# Mutating an antibody Fv against a LAGLIDADG domain protein

The target was a homing endonuclease LAGLIDADG domain-containing protein from unclassified Euryarchaeota.

Target sequence: MRSMTRKSMMGLVREGTRKVRGPGYIVTWDVNSRDQTMTNRVRYFMFGNGARSPDDGLPRVGFVWKEGVRYVAQSTLFVKPHRLAEVRRFLTENGIDHDLDPVVFT

Starting Fv: VH: QVQLVQSGAEVKKTGSSVKVSCKASGYDFGYSFMHWVRQAPGQALEWMGHFFPEFGDTKYNDKFKGRVTLTVDRSMSTAYMELSSLRSEDTAMYYCKTPYGDNEYWGQGTMVTVSS VL: DIVMTQSPDSLAVSLGERATINCKSSQSLYNSRTKLDDLTWYQQKPGQPPKLLIYWDGPRLSGVPDRFSGSGSGTDFTLTISSLQAEDVAVYYCQNLTPNGITFGQGTKVEIK

Structure prediction before any mutation:
């Protein structure tokens, strides 16, 4: 379970995912920063909250820590093709505007 | 492993209500949408609504005109679908489903039979 | 609401031959931001819940045979089974997803001829 701040966690995620490469997609999304509910929902999906799941007792692992996901910058991920469906579904079901750009990440 | 286990079959009279449960395990129940979909015998699938348990957000298919109520018990990791003012055309198999990872998981279905 | 219309309602195909299922939406499913169509295909075998086959113009799901492919754009979509196998006997549904909800096609039953 992580005890560090969100800013510190973002730095660790960027370093920990730096080696994810190859063909995939750049995913960017737009959330109004004054919409605190949606901002929190995206944060919990992307980074987790350090709590254990009440269903299986395991740490909640944010999307950015999953295999094939690289956190690139604020509101920006690189994802391998097999990870696109999960993040696209989350963004679409929440009505969050996003862009998908196919790339080869080196 | 993700598993959705639904309550047993129901036989109801027109004008009454039914409440179907869906017990979830093996994933983060609070951070995934739960959808309800029904299928009348020999008919197409019909989406009834969804909710997001952590924030209590719901959206319903307007076709049901407020007859559907979706609720959750977070301590039991259980979702509920209640359909009121039952009609014979509400006879159907009722499914819960949730996305997780790159796939979707469905409950086994609950048959609800409505007769006069 | 978006209406999803499939054709044909049922289809009989010999083993090893091509099966083609069409789905037409009453409105475009193209998302100009993602540049993809928000359409999904499901397979439902008798007595079972539906199973996700092809997920929005994205990659085929793991465990789905490569004989299944989706094509089309905008309002007109096709599911193709390039060489029908016995285990492919099922009803197939197309589905859209929008912020306002989900709509399914009426289904296409595929049988062995």
């Amino acid at each position: 379970m992580r005890s560090m701040t969100r800013k510190s966690m973002m730095g660790l995620v960027r370093e920990g995912t730096r080696k994810v490469r190859g063909p995939g997609y750049i995913v960017t999304w737009d959330v109004n920063s004054r919409d605190q509910t949606m901002t929190n929902r995206v944060r919990y999906f992307m980074f987790g909250n350090g709590a254990r799941s009440p269903d299986d007792g395991l740490p909640r692992v944010g999307f950015v820590w999953k295999e094939g996901v690289r956190y690139v910058a604020q509101s920006t991920l690189f994802v391998k093709p097999h990870r696109l469906a999960e993040v696209r579904r989350f963004l679409t079901e929440n009505g969050i505007d996003h862009d998908l750009d196919p790339v080869v990440f080196t | 492993q993700v598993q959705l286990v639904q309550s047993g079959a129901e036989v109801k009279k027109t004008g009454s209500s039914v409440k179907v449960s869906c017990k979830a395990s093996g994933y983060d129940f609070g951070y995934s949408f739960m959808h309800w979909v029904r299928q009348a015998p020999g008919q197409a699938l019909e989406w009834m609504g969804h909710f997001f348990p952590e924030f209590g957000d719901t959206k319903y298919n307007d076709k049901f005109k407020g007859r559907v109520t979706l609720t959750v018990d977070r301590s039991m990791s259980t979702a509920y679908m209640e359909l009121s003012s039952l009609r014979s055309e509400d006879t159907a198999m009722y499914y819960c489903k949730t996305p997780y990872g790159d796939n979707e998981y469905w409950g086994q279905g609950t048959m609800v039979t409505v007769s006069s | 609401d978006i209406v999803m219309t499939q054709s044909p309602d049922s289809l009989a195909v010999s083993l090893g031959e091509r099966a083609t299922i069409n789905c037409k939406s009453s409105q475009s499913l193209y998302n100009s931001r993602t540049k993809l169509d928000d359409l999904t295909w499901y397979q439902q075998k008798p007595g079972q819940p539906p199973k996700l086959l092809i997920y929005w113009d994205g990659p085929r799901l793991s465990g789905v045979p490569d004989r299944f492919s989706g094509s089309g754009s905008g309002t007109d979509f096709t599911l193709t089974i390039s060489s029908l196998q016995a285990e492919d006997v099922a009803v197939y549904y197309c589905q859209n997803l929008t912020p306002n909800g989900i709509t399914f096609g009426q289904g296409t039953k595929v049988e062995i001829k």

All structures and binding changes here were computed, not measured. Numbering runs sequentially along each chain.

The starting design sat mainly against the target's helices. VH Phe52, Phe55 and Asp57 met target Arg41, VH Tyr31 lay against Tyr44, and VH Phe33 and His35 engaged Glu93. VL Leu36, Asp38, Tyr55 and Trp56 gathered around target Arg88 and Arg89, while VL Arg33 and Thr34 reached the stretch from Asp97 to Leu100.

Each mutant was made from the best design so far and compared with it. Mutations were dropped unless described as kept.

## 1. VL leucine 36 to asparagine

This CDR-L1 mutation was predicted to diminish binding. Leucine had rested against target Arg88. Asparagine still did, and added a hydrogen bond, but neighboring VL Asp37 lost its backbone hydrogen bond to that arginine. The new polar contact apparently did not repay the loss.

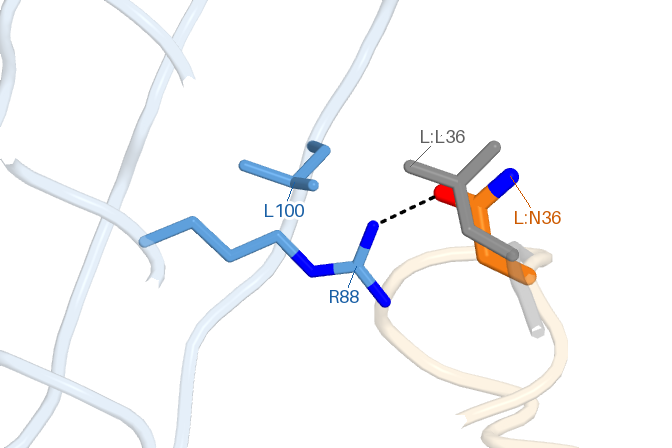
VL leucine 36 (gray) to asparagine (orange), with target Arg88 and Leu100 (blue). Only one of the repeated predictions is pictured each time, with dashes for its possible hydrogen bonds; the text counts only contacts that most of the models share.

## 2. VL asparagine 31 to aspartate

Computed binding went down sharply with aspartate at this CDR-L1 position, and the model could not place the mutant with confidence. Asn31 had no consistent contact with the target, so the contacts leave the result unexplained.

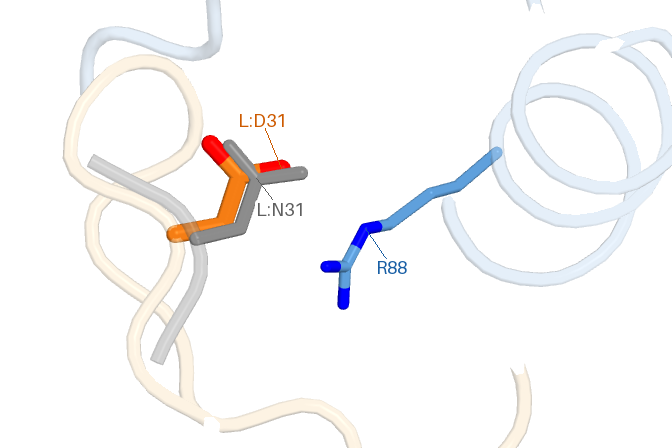
VL asparagine 31 to aspartate, near target Arg88.

## 3. VL leucine 36 to lysine

With lysine here, predicted binding was essentially unchanged. It preserved leucine's contact with target Arg88 and reached Leu100, while VL Asp57 gained a salt bridge to Arg88. Lysine's long hydrocarbon stem may substitute for leucine in a way that short, polar asparagine cannot.

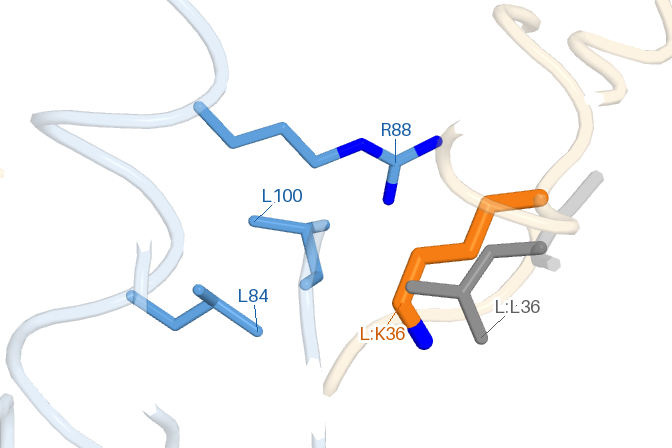
VL leucine 36 to lysine, with target Leu84, Arg88 and Leu100.

## 4. VH phenylalanine 33 to tyrosine

Adding a hydroxyl to this CDR-H1 ring was computed to be unfavorable. Phenylalanine had lain against target Glu93 and Asn94, whereas the mutant's placement was uncertain. There may be little room for an extra polar group, though no reliable structure confirmed this.

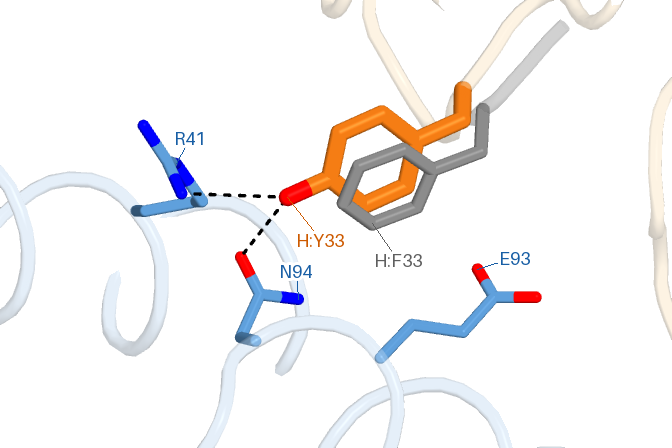
VH phenylalanine 33 to tyrosine, with target Arg41, Glu93 and Asn94.

## 5. VH tyrosine 31 to tryptophan

The larger CDR-H1 ring left computed binding about level. Tryptophan retained tyrosine's contact with target Tyr44 and extended to Phe45 and Arg60. However, VH Phe52 lost its contact with Arg41, and VL Asp37 its backbone hydrogen bond to Arg88. Gains and losses may have canceled.

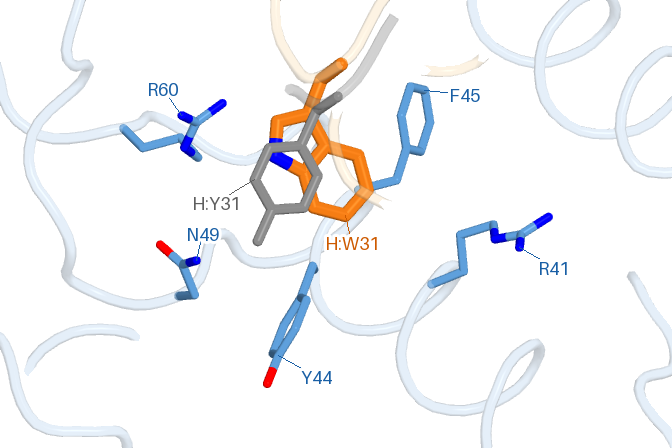
VH tyrosine 31 to tryptophan, with target Arg41, Tyr44, Phe45, Asn49 and Arg60.

## 6. VL lysine 35 to tyrosine

Tyrosine at this CDR-L1 site was expected to reduce affinity. Lysine had only grazed target Asp101, and tyrosine merely brushed Leu100. The mutation probably gave up a useful positive charge near an acidic residue without gaining real packing.

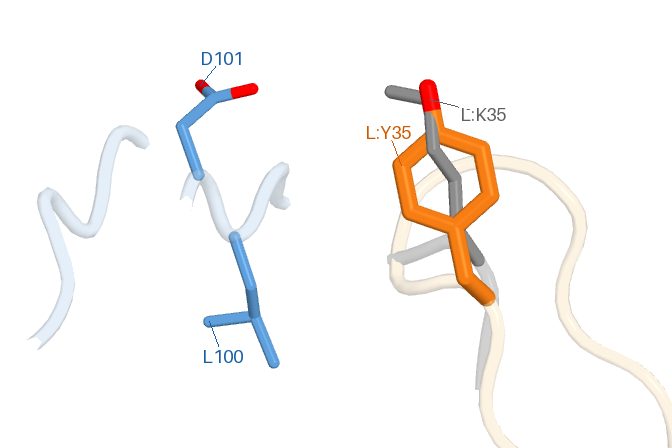
VL lysine 35 to tyrosine, with target Leu100 and Asp101.

## 7. VL tyrosine 55 to aspartate

Predicted binding was greatly reduced by this framework mutation. Tyrosine had covered target Ala85 and Arg89 and hydrogen-bonded to the arginine. No dependable binding arrangement emerged for the mutant. Although its charge complements arginine, aspartate presumably could not replace the ring's reach and surface.

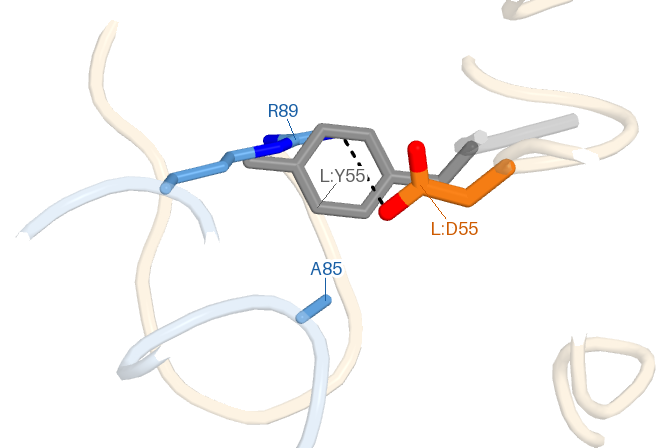
VL tyrosine 55 to aspartate, with target Ala85 and Arg89.

## 8. VL proline 99 to alanine

This CDR-L3 mutation was predicted to boost binding and was kept in the new best design so far. Proline had lightly touched target Thr92 and Gly95. Alanine also skimmed Glu93 and Asn94, while VL Tyr55 stopped packing against Arg89. Such faint contacts explain little, but removing proline's backbone constraint may have let the loop settle against the helix end.

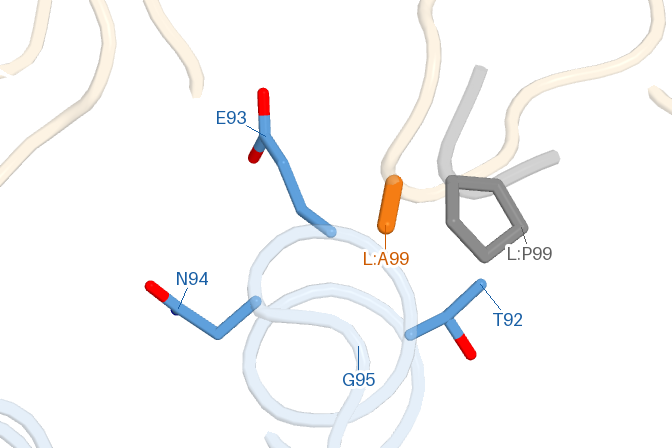
VL proline 99 to alanine, with target Thr92, Glu93, Asn94 and Gly95.

## 9. VL threonine 34 to serine

Removing a methyl group here in CDR-L1 was computed to be unfavorable. Threonine had pressed against target His98 and Leu100. Serine kept only the Leu100 contact and hydrogen-bonded to Arg88, while VL Tyr55 regained its packing on Arg89. The methyl's fit against the target strand seemed worth more than those gains.

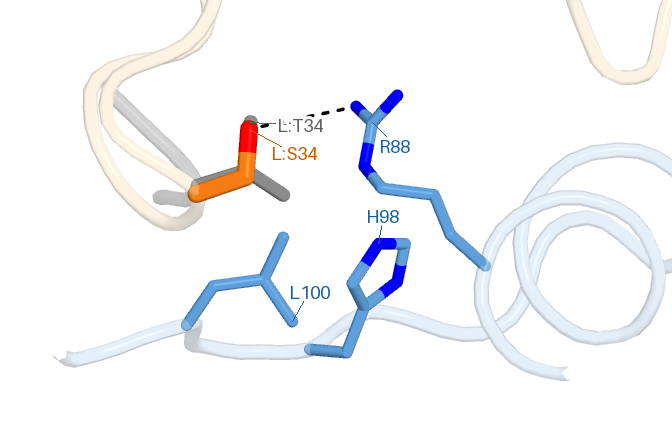
VL threonine 34 to serine, with target Arg88, His98 and Leu100.

## 10. VL tyrosine 55 to leucine

Computed binding went down with leucine in this framework position. It packed against target Ala85 and Arg89 but lacked tyrosine's hydrogen bond to Arg89. Added contacts, VH Phe55 with Tyr44 and VL Trp56 with Arg89, did not compensate. Together with the aspartate mutant, this suggested that the site benefits from both bulk and a well-placed hydroxyl.

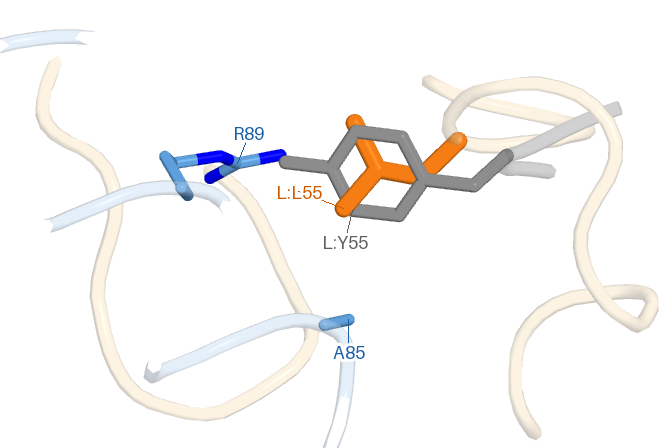
VL tyrosine 55 to leucine, with target Ala85 and Arg89.

## 11. VL aspartate 38 to arginine

Reversing this CDR-L1 charge was expected to reduce affinity severely. Aspartate had formed a salt bridge with target Arg88, and the mutant could not be positioned reliably. The likely cause was a bulky positive group facing another, where opposite charges had paired.

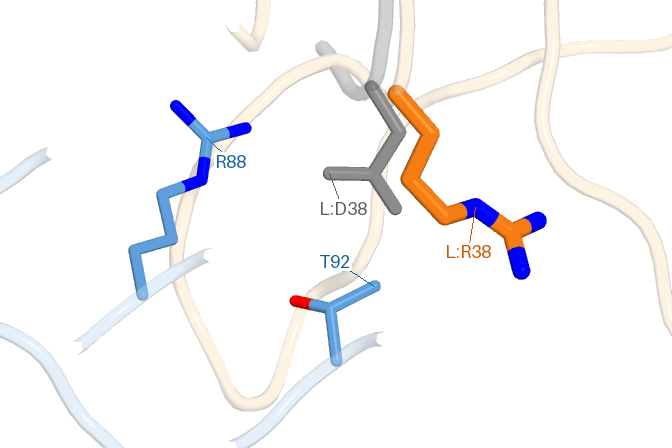
VL aspartate 38 to arginine, with the mutant laid onto the earlier design's pose beside target Arg88 and Thr92.

## 12. VH tyrosine 31 to tryptophan

Retested alongside VL Ala99, this mutation again left predicted binding virtually unchanged. Tryptophan held the contact with target Tyr44 and this time added Arg41, while VL Tyr55 resumed packing on Arg89. Either aromatic ring appeared adequate for covering Tyr44.

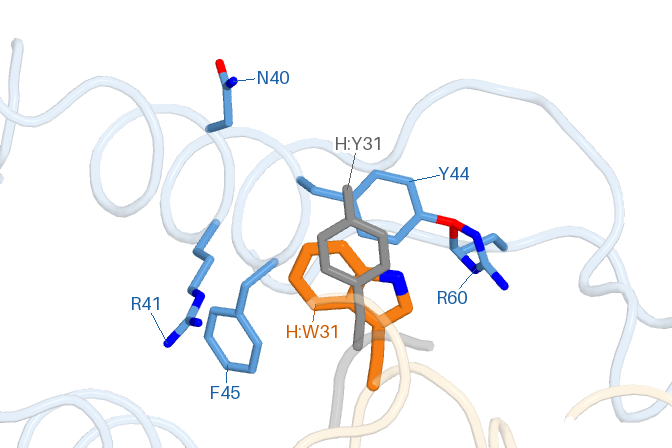
VH tyrosine 31 to tryptophan, with target Asn40, Arg41, Tyr44, Phe45 and Arg60.

## 13. VH phenylalanine 55 to aspartate

Predicted binding was greatly improved by this CDR-H2 mutation, which was kept, joining VL Ala99 in the best design so far. Phenylalanine had leaned on target Thr37 and Arg41. Aspartate stayed against Thr37 and formed a salt bridge with Arg41, and VL Trp56 gained contacts with Arg89 and Thr92. Pairing with the arginine's charge probably served this position better than covering it with a ring.

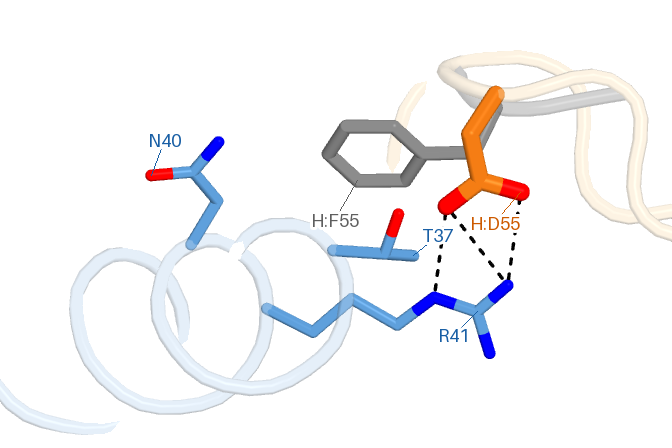
VH phenylalanine 55 to aspartate, with target Thr37, Asn40 and Arg41.

## 14. VL arginine 33 to glutamate

This CDR-L1 charge reversal was computed to be highly unfavorable. Arginine had formed salt bridges with target Asp30, Asp97 and Asp99 and lain along Asp97, His98 and Asp99. The mutant adopted a different pose, with glutamate just brushing target Trp65. Repulsion from the acidic cluster plausibly displaced it.

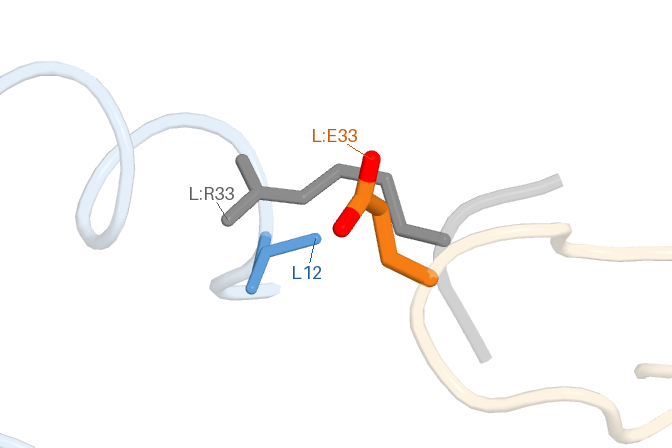
VL arginine 33 to glutamate, with the old binder laid onto the new pose and target Leu12 shown.

## 15. VL alanine 99 to glycine

Trimming this CDR-L3 side chain away was predicted to diminish binding. Alanine's light contacts with target Thr92 through Gly95 vanished. VL Trp56 also lost Thr92 and VL Leu97 lost Glu93, although VH Pro99 gained Glu93. Alanine may offer a useful compromise between rigid proline and flexible glycine.

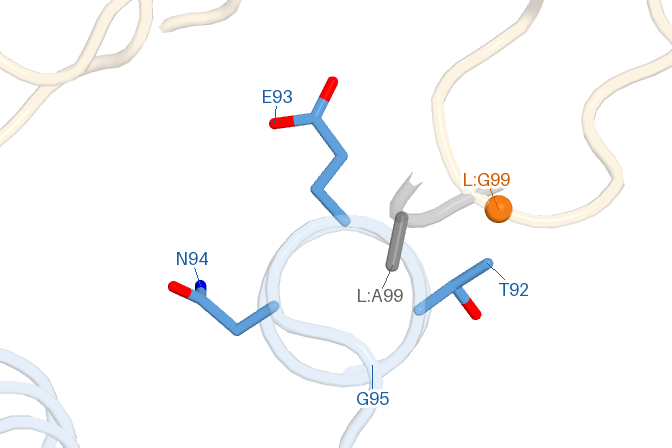
VL alanine 99 to glycine, with target Thr92, Glu93, Asn94 and Gly95.

## 16. VH phenylalanine 52 to glutamate

Computed binding went down steeply with this CDR-H2 mutation. Like phenylalanine, glutamate lay against target Arg41, but it formed no salt bridge. VH Asp28 and Tyr31 lost their packing on Tyr44, with Tyr31 shifting to Phe45 and Glu86, and VH Asp55 lost Thr37. The ring may have supported this whole region, and another acid may have been excessive beside VH Asp55 and Asp57.

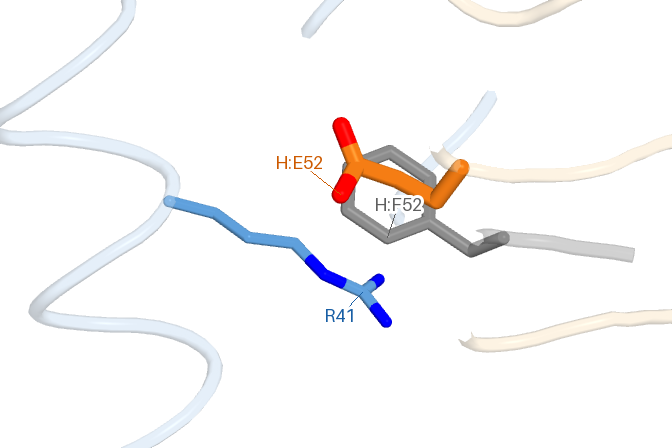
VH phenylalanine 52 to glutamate, with target Arg41.

## The resulting design and what the target wants

The best design overall combined VL proline 99 to alanine with VH phenylalanine 55 to aspartate. Its predicted binding was greatly improved over the start, and its interface was modelled with confidence.

Final Fv: VH: QVQLVQSGAEVKKTGSSVKVSCKASGYDFGYSFMHWVRQAPGQALEWMGHFFPEDGDTKYNDKFKGRVTLTVDRSMSTAYMELSSLRSEDTAMYYCKTPYGDNEYWGQGTMVTVSS VL: DIVMTQSPDSLAVSLGERATINCKSSQSLYNSRTKLDDLTWYQQKPGQPPKLLIYWDGPRLSGVPDRFSGSGSGTDFTLTISSLQAEDVAVYYCQNLTANGITFGQGTKVEIK

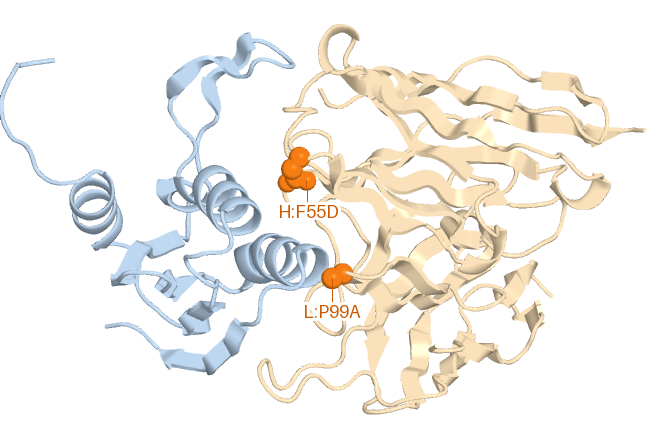
The final complex, with the target pale blue, the binder pale orange and side chains that differ from the start as orange spheres.

The predictions favored matching charges at specific positions. VH Asp55 and Asp57 paired with target Arg41, and VL Asp38 and Asp57 with Arg88. VL Arg33 engaged the acidic cluster of Asp30, Asp97 and Asp99, and VL Lys35 formed a salt bridge with Asp101 in the final model.

Around these pairs, they favored aromatic rings: VH Phe52 against target Arg41, VH Phe33 against Glu93 and Asn94, tyrosine or tryptophan at VH 31 against Tyr44, and VL Tyr55 against Ala85 and Arg89. Elsewhere they preferred threonine at VL 34, a substantial hydrocarbon portion at VL 36 and alanine at VL 99.

They argued against reversing paired charges, placing aspartate at VL 31, adding a hydroxyl at VH 33 and trading close packing for an extra hydrogen bond. A nearby arginine was not reason enough to introduce an acid: that exchange was computed to be favorable at VH 55, where a salt bridge formed, but highly unfavorable at VH 52 and VL 55.